The target is PilR, an NtrC-family two-component response regulator from Gammaproteobacteria.

Target sequence: MAKSTILVVDDSPPLLDDLKRVAEKASGGDVIRAQSAQEAKELIPEHDFDLVITDLRMETEEAGMDVLVAAKEKDWTTQVILVTAFGKPGETGPAAIAKGAYDYVDRNAPGNYLKRLKQIIGPALARREKKRQEEGSKLE

Starting minibinder: MSEREESIRFLSRIYGLPYDDVAAAFDDGEAYYLANGSTSDALEEVPDGLSPEQRRRFLALRDIREDARRFEAYQRAAAR

Here is the predicted structure of the unmutated complex.
């Protein structure tokens, strides 16, 4: 029905371009780019993002967690996927999930992480839509 | 402070709910996963007649239980 609006966040321009292309292909929606957690935090209040895909390490070692926090503070039904090459195996991913992230993707895991992202974007958008409808269905 | 406790404090702040309510919901979600091996369950329908505040509280606590189930599932997968 309505097009999805997705934020992709990564401070590496080639990696950011990869995220944008995958998100566009998987969703058919509008994809906005941010090159830092600070830029993402400035954009989040200005849009109704359905999904945020953010790298972990940018300005700081856990800048992507700041993006997760900002998105959830604005709208807890917004889904967030964390992408990382620098997190501690077995600890960073679960920590993001415990704070409400939809999923995390390890850039260094065997296989192609962009294919993993392509597989999970649709389900993430579906979860967003369900939760948004539930939150709004009896507010009138 | 453990990763789990930090996450519960964060969720308490995000949803505007008392720490103990969030911790209980988180415990329930983890327990559900450990008992059933599933991150999903039968959909909890939103009760009729809730005030806007009561509805928001219900949805928040349900969301926390879902997150805790996924957290436990990822913990188990990571331990392999």
């Amino acid at each position: 029905m309505a097009k999805s609006t997705i934020l992709v966040v990564d401070d590496s321009p080639p990696l950011l371009d990869d995220l944008k292309r995958v998100a566009e292909k998987a969703s058919g929606g509008d994809v906005i780019r941010a090159q830092s957690a600070q830029e993402a935090k400035e954009l989040i209040p200005e849009h109704d993002f359905d999904l945020v895909i953010t790298d972990l390490r940018m300005e700081t070692e856990e800048a992507g967690m700041d993006v997760l926090v900002a998105a959830k503070e604005k709208d807890w039904t917004t889904q967030v996927i964390l992408v990382t090459a620098f997190g501690k195996p077995g600890e960073t991913g679960p920590a993001a999930i415990a704070k409400g992230a939809y999923d995390y993707v390890d850039r260094n895991a065997p296989g192609n992480y962009l294919k993993r992202l392509k597989q999970i974007i649709g389900p993430a958008l579906a979860r967003r839509e369900k939760k948004r409808q539930e939150e709004g269905s009896k507010l009138e | 402070m453990s990763e789990r406790e930090e996450s519960i404090r964060f969720l308490s702040r995000i949803y505007g709910l008392p720490y103990d309510d969030v911790a209980a919901a988180f415990d329930d979600g983890e327990a559900y996963y450990l008992a059933n091996g599933s991150t999903s369950d039968a959909l909890e329908e939103v009760p009729d007649g809730l005030s806007p505040e009561q509805r928001r509280r219900f949805l928040a606590l349900r969301d926390i239980r879902e997150d805790a189930r996924r957290f436990e599932a990822y913990q188990r997968a990571a331990a392999r």

All structures and outcomes here are computed predictions, not laboratory measurements.

## Design 1: Position 10

The first swap, in binder helix 1, is phenylalanine 10 to methionine. It is favored by the calculation and becomes the working design. Methionine lies against target Val69 and Lys99, as the ring did, and binder Glu6 now also meets Lys99. A flexible, slimmer side chain may fit this spot more easily than a rigid ring.

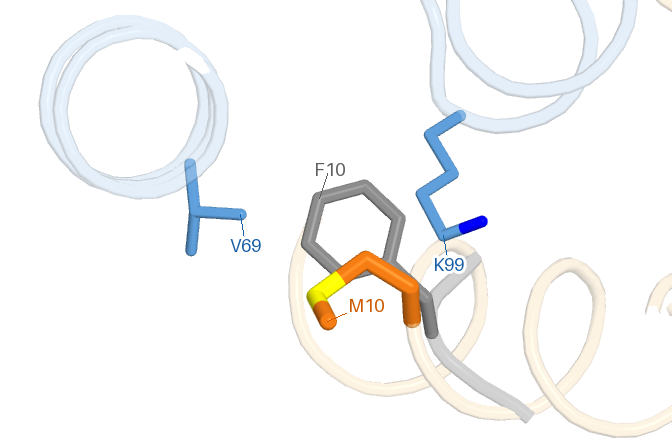
Phenylalanine 10 to methionine, with the old side chain in gray, the new in orange, and target Val69 and Lys99 in blue. Here and below, any dashes link polar atoms that lie close in one sampled model; the text goes by what most predictions agree on, which may be fewer bonds.

## Design 2: Positions 13, 14 and 78

Arginine 13 to leucine and isoleucine 14 to glutamate in helix 1 accompany alanine 78 to glutamate in helix 3. The design ranks far worse and is dropped. No reliable complex is predicted. Binder Arg13 had formed a salt bridge with target Glu73, Ile14 had rested on target Lys72, and Ala78 had only grazed target Gly90. Losing the bridge while charging a hydrophobic contact is a plausible cause, though the swaps cannot be separated.

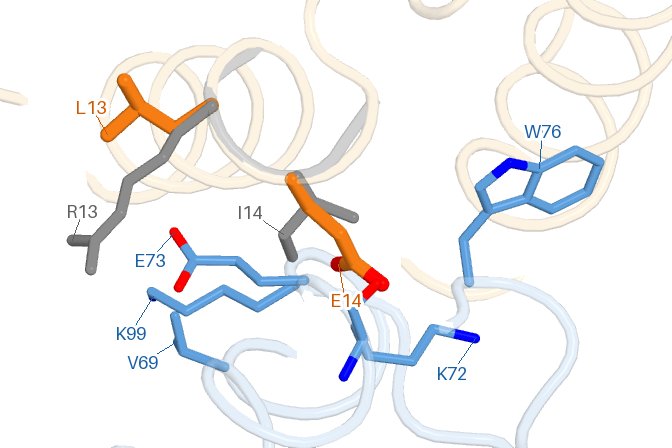
Isoleucine 14 to glutamate and arginine 13 to leucine, overlaid on the earlier pose near target Lys72 and Glu73.

## Design 3: Positions 58, 71 and 74

Helix 3 takes phenylalanine 58 to tryptophan, phenylalanine 71 to tyrosine and tyrosine 74 to arginine. The result is expected to be a stronger binder, and all three are kept. Tyr71 retains target Pro94 and Ala98 and adds Ala95. Arg74 still lies along target Pro94 and Ile97, reaches Tyr104, and replaces a hydrogen bond to Asp103 with a salt bridge, which may outweigh repulsion from nearby target Arg116. Neither residue at 58 makes a lasting contact.

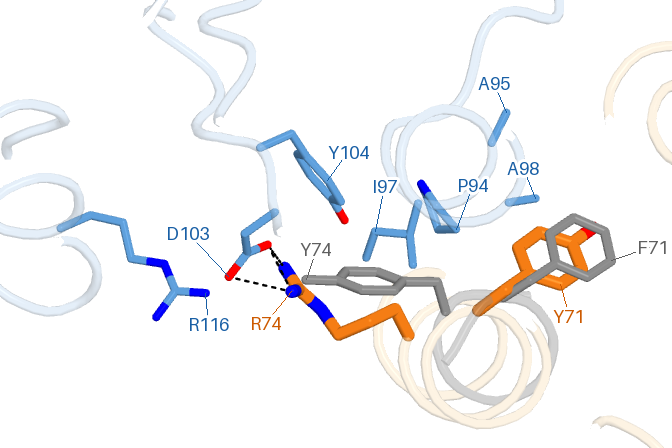
Tyrosine 74 to arginine and phenylalanine 71 to tyrosine, with target Pro94, Ala95, Ile97 and Asp103.

## Design 4: Position 14

Isoleucine 14 to valine ranks worse, so isoleucine stays. Both touch target Lys72, but valine is one carbon smaller and probably covers less of the lysine's hydrocarbon stem. Contacts also shift elsewhere, with binder Arg74 leaving target Pro94.

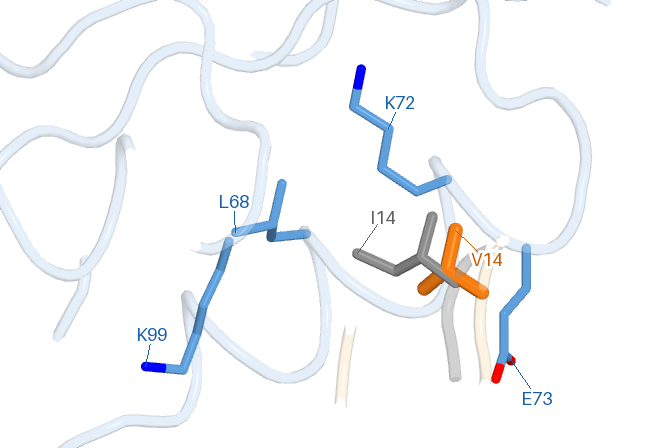
Isoleucine 14 to valine, with target Leu68, Lys72 and Glu73.

## Design 5: Positions 3 and 7

Glutamate 3 to alanine and serine 7 to valine, early in helix 1, are together expected to hurt and are not kept. Ala3 loses the contact with target Ala95, while Val7 keeps target Ala98 and adds Lys99. Binder Arg74 slips off target Ile97 and Tyr104, so the extra bulk at 7 may be nudging the whole binder.

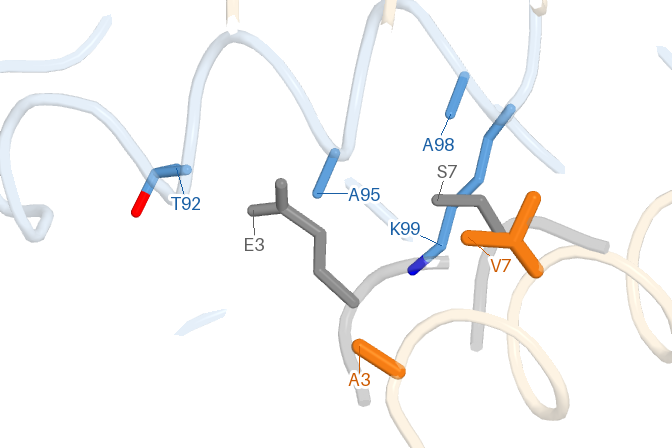
Serine 7 to valine and glutamate 3 to alanine, with target Ala95, Ala98 and Lys99.

## Design 6: Positions 10 and 75

Methionine 10 to isoleucine, with glutamine 75 to leucine in helix 3, ranks better and becomes the working design. Ile10 touches only target Lys99, where methionine also reached Met65 and Val69. Leu75 meets target Pro94, as glutamine did. Leucine may suit the nonpolar proline ring, but the contacts do not clearly explain the gain.

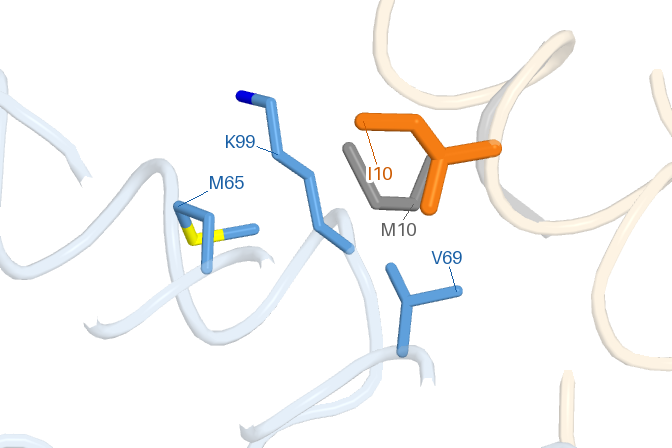
Methionine 10 to isoleucine, with target Met65, Val69 and Lys99.

## Design 7: Positions 7, 15 and 67

Serine 7 to isoleucine, tyrosine 15 to leucine and aspartate 67 to arginine are strongly disfavored by the calculation and discarded. The binder can no longer be placed with confidence. Previously Ser7 touched target Ala98, Tyr15 lay against target Trp76, and Asp67 in helix 3 paired with target Arg127. Arginine at 67 would turn that attraction into repulsion, and the other swaps may spoil the fit.

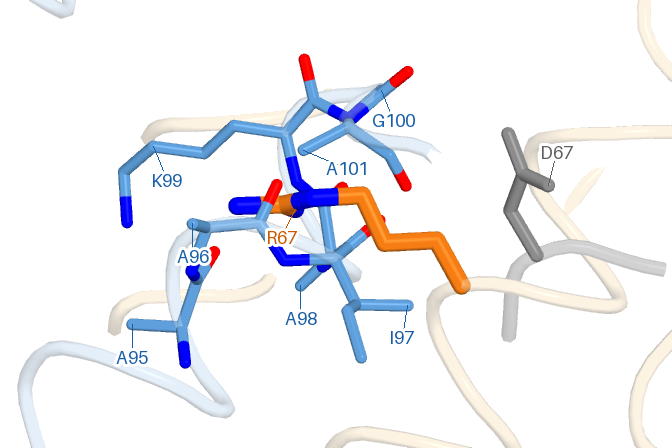
Aspartate 67 to arginine, overlaid on the earlier pose with target Ala95 through Ala101.

## Design 8: Positions 74 and 75

Arginine 74 to tyrosine and leucine 75 to arginine give a design expected to be a weaker binder, and neither is kept. Both new residues touch target Pro94, and Tyr74 retains target Ile97, but the salt bridge to Asp103 is gone. A positive charge one position along apparently cannot stand in for it.

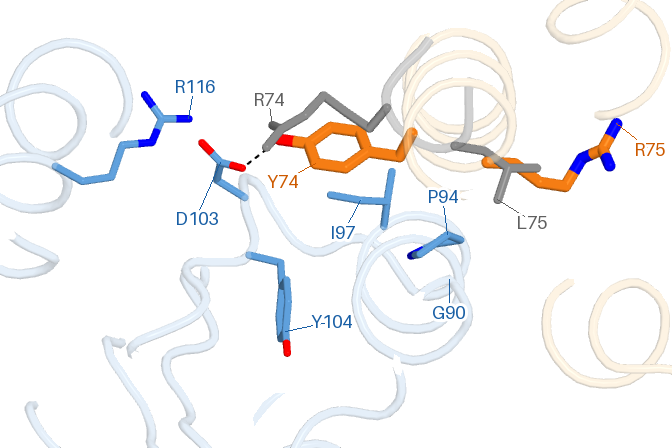
Arginine 74 to tyrosine and leucine 75 to arginine, with target Pro94, Ile97 and Asp103.

## Design 9: Position 3

Glutamate 3 to aspartate ranks about the same, leaving the working design unchanged. The shorter acid gives up both the contact with target Ala95 and a salt bridge to target Lys99, which suggests that these add little on balance.

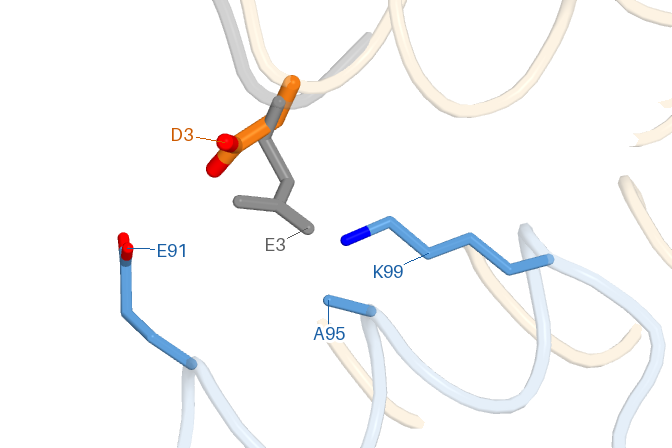
Glutamate 3 to aspartate, with target Glu91, Ala95 and Lys99.

## Design 10: Positions 7, 10 and 26

Serine 7 to aspartate, isoleucine 10 to aspartate and, in helix 2, phenylalanine 26 to methionine are expected to hurt greatly and are dropped. No dependable binding arrangement emerges. Ser7 and Phe26 had both met target Ala98, and Ile10 had rested on target Lys99. Although that lysine is positive, stripping water from two short acids probably costs more than a charge pair could repay.

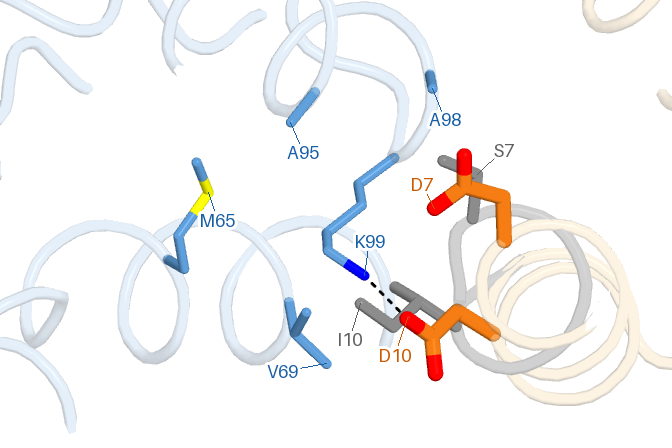
Serine 7 to aspartate and isoleucine 10 to aspartate, with target Val69, Ala98 and Lys99.

## Design 11: Positions 54 and 67

Glutamine 54 to alanine and aspartate 67 to asparagine, both in helix 3, leave the ranking essentially level and are not adopted. Position 54 has no stable target contact either way. Asn67 holds target Arg127 by a hydrogen bond instead of a salt bridge, while binder Asp63 gains a bridge to that arginine, perhaps compensating.

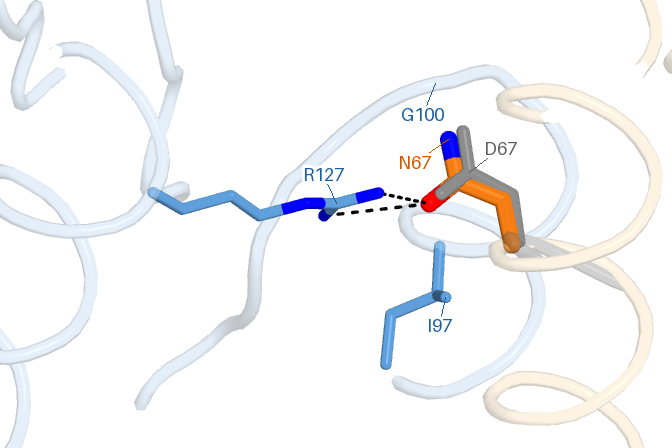
Aspartate 67 to asparagine, with target Ile97, Gly100 and Arg127.

## Design 12: Positions 15, 66 and 78

With tyrosine 15 to tryptophan, glutamate 66 to serine and alanine 78 to leucine, the design ranks far worse and is set aside. Trp15 still meets target Trp76, and Leu78 reaches target Pro94 as well as Gly90. In helix 3, however, Glu66 had bridged target Arg127 and Lys131, whereas serine only brushes Arg127. That loss is the likeliest cause, though the two bulkier residues may contribute.

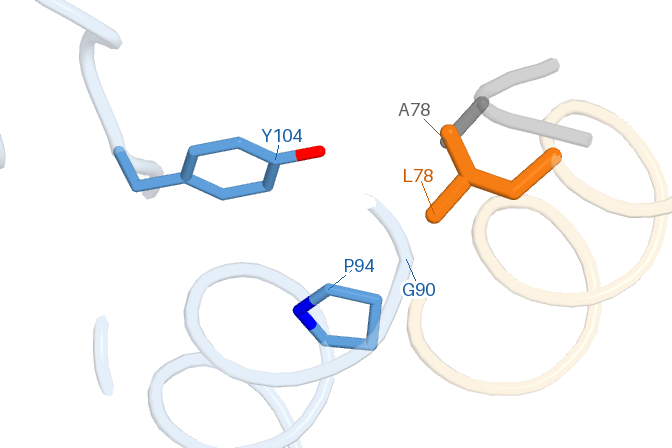
Alanine 78 to leucine, with target Gly90, Pro94 and Tyr104.

## Design 13: Positions 3, 11 and 72

Glutamate 3 to valine, leucine 11 to asparagine and glutamate 72 to glutamine are favored by the calculation and enter the working design. Val3 keeps the contact with target Ala95, while binder Glu6 takes over the salt bridge to target Lys99. In helix 1, Asn11 trades leucine's packing against Lys99 for a hydrogen bond to the backbone of target Ala98, which may help seat the helix. Position 72, in helix 3, has no lasting contact before or after.

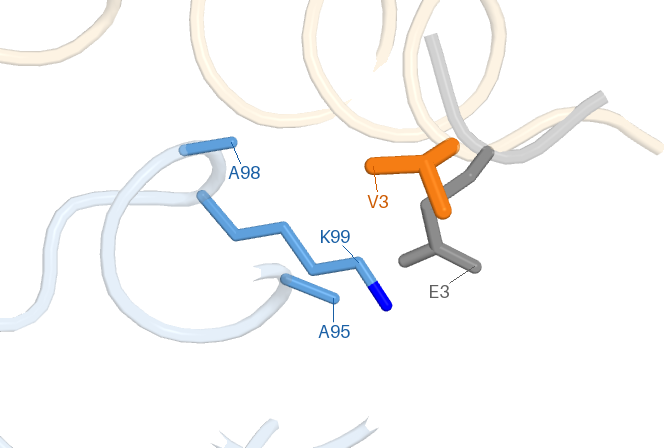
Glutamate 3 to valine, with target Ala95, Ala98 and Lys99.

## Design 14: Positions 63 and 78

Aspartate 63 to glutamine and alanine 78 to serine, both in helix 3, rank worse and are left behind. The salt bridge from position 63 to target Lys131 becomes a hydrogen bond, and Ser78 loses alanine's contact with target Gly90. Either change could account for the decline.

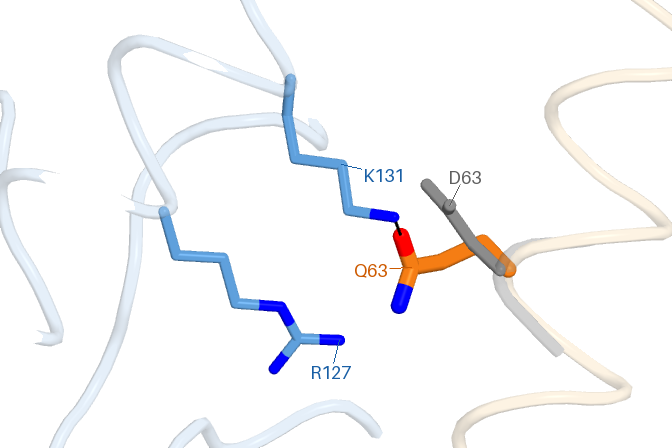
Aspartate 63 to glutamine, with target Arg127 and Lys131.

## Design 15: Position 75

Leucine 75 to lysine is about neutral in the calculation, and leucine stays. Lysine only skims target Pro94, where leucine sat against it, so close packing here appears dispensable.

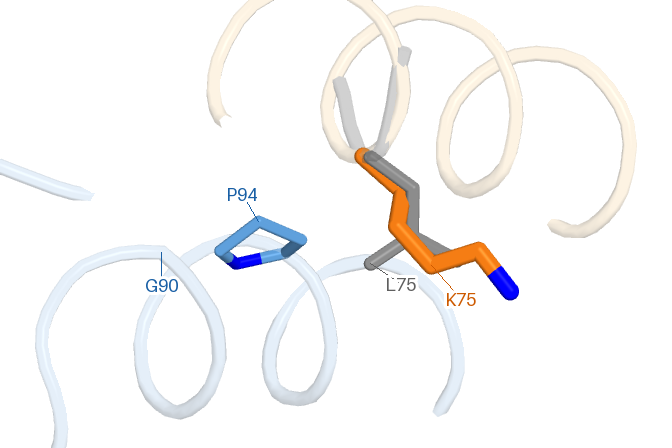
Leucine 75 to lysine, with target Gly90 and Pro94.

## Design 16: Positions 14 and 15

Isoleucine 14 to lysine with tyrosine 15 to alanine is expected to give a much weaker binder and is rejected. Lys14 touches target Trp76 but puts a positive charge beside target Lys72, where isoleucine had packed. Ala15 loses tyrosine's contact with Trp76. Repulsion and lost aromatic packing may both contribute.

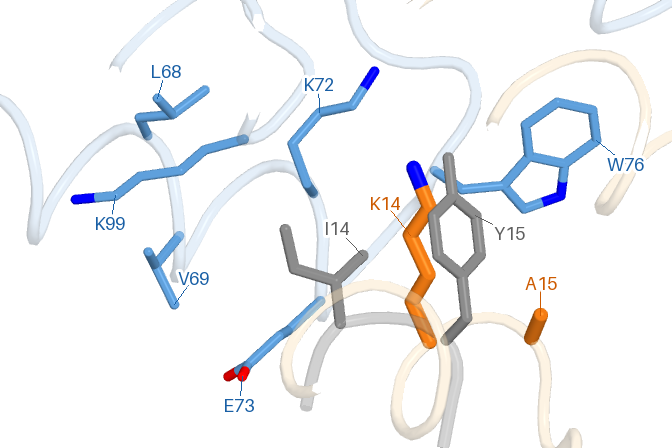
Isoleucine 14 to lysine and tyrosine 15 to alanine, with target Lys72 and Trp76.

## Design 17: Positions 6, 60 and 71

Glutamate 6 to leucine, alanine 60 to phenylalanine and tyrosine 71 to leucine rank far worse, and the working design stands. The binder's placement becomes uncertain, so only the old contacts offer clues. Leu6 cannot keep the salt bridge to target Lys99, Phe60 may crowd target Trp76 where alanine fitted, and Leu71 lacks the ring that spanned target Pro94, Ala95 and Ala98.

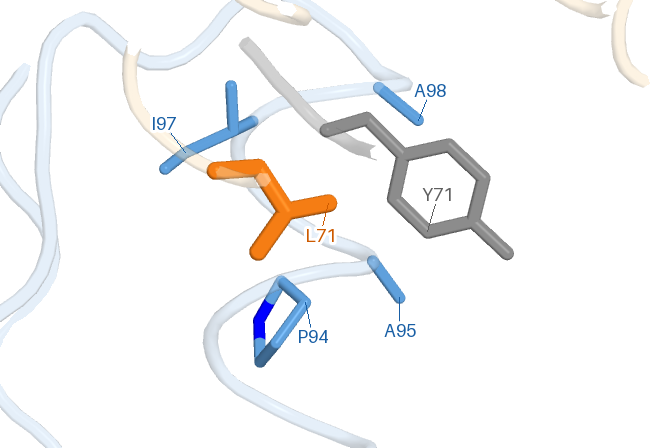
Tyrosine 71 to leucine, overlaid on the earlier pose near target Pro94, Ala95 and Ala98.

## Design 18: Position 74

Arginine 74 to isoleucine is disfavored by the calculation, so arginine remains. Isoleucine keeps target Pro94 but loses Ile97 and the salt bridge to Asp103. This single swap agrees with designs 3 and 8, suggesting that arginine's long stem and charged tip are worth its closeness to target Arg116.

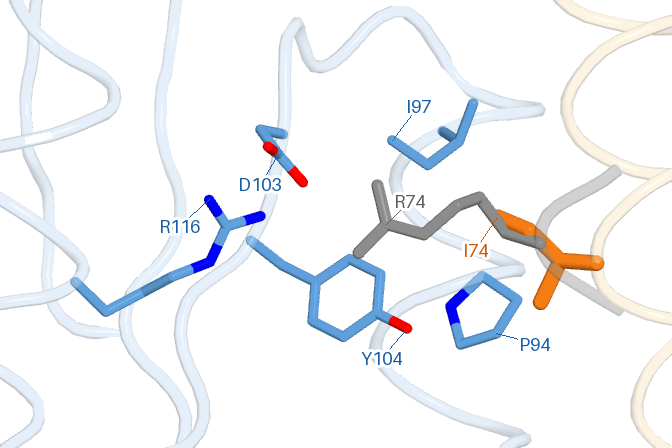
Arginine 74 to isoleucine, with target Pro94, Ile97, Asp103 and Arg116.

## Design 19: Positions 6, 63 and 70

Glutamate 6 to lysine, aspartate 63 to glutamate and arginine 70 to lysine are expected to hurt and are not kept. Lys70 preserves arginine's contact with target Ile97 and its hydrogen bond to the Tyr102 backbone. Glu63 bridges target Arg127 as well as Lys131. Lys6, however, loses glutamate's pairing with target Lys99, making the charge reversal the leading suspect, though it is not tested alone.

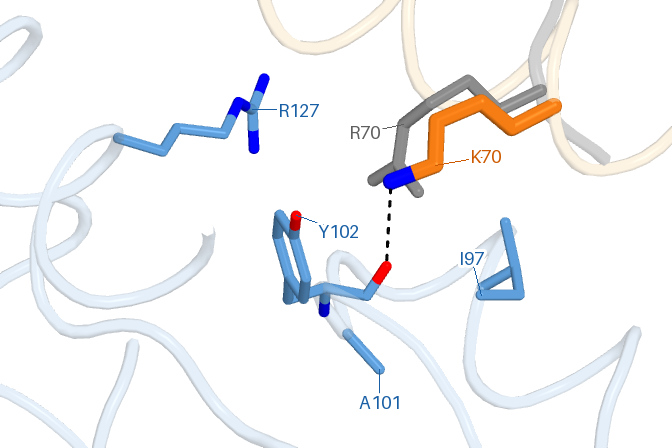
Arginine 70 to lysine, with target Ile97, Tyr102 and Arg127.

## What the predictions favor

The best overall is design 13, which also carries the swaps kept from designs 1, 3 and 6 and ranks far better than the start.

Final sequence: MSVREESIRINSRIYGLPYDDVAAAFDDGEAYYLANGSTSDALEEVPDGLSPEQRRRWLALRDIREDARRYQARLRAAAR

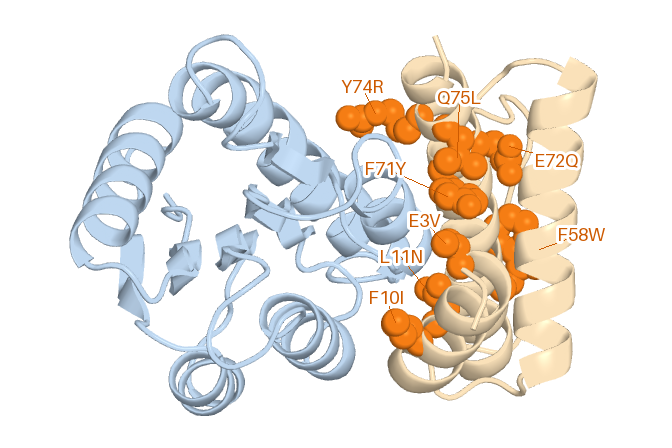
The final complex, with the target in pale blue, the binder in pale orange and side chains that differ from the start as orange spheres.

The confidently predicted interface rests mainly on binder helices 1 and 3. In helix 1, the predictions favor an acid at 6 and an aliphatic residue at 10 against target Lys99, isoleucine at 14 against target Lys72, and tyrosine at 15 against target Trp76. The best design also has small Ser7 and hydrogen-bonding Asn11 at target Ala98, and Arg13 paired with target Glu73.

In helix 3, they favor acids at 63 and 66 and an acid or amide at 67, facing target Arg127 and Lys131. An aromatic ring at 71 suits the nonpolar patch around target Pro94, and arginine at 74 reaches target Asp103. Binder positions 3 and 75 are more forgiving.

Single swaps support the choices at 14 and 74 and the move away from phenylalanine at 10; most other preferences are inferred from combinations. On that evidence, the predictions argue against charges at 7, 10 or 14, extra bulk at 7 or 60, reversed charges at 6 or 67, and giving up the salt bridges at 66 and 74.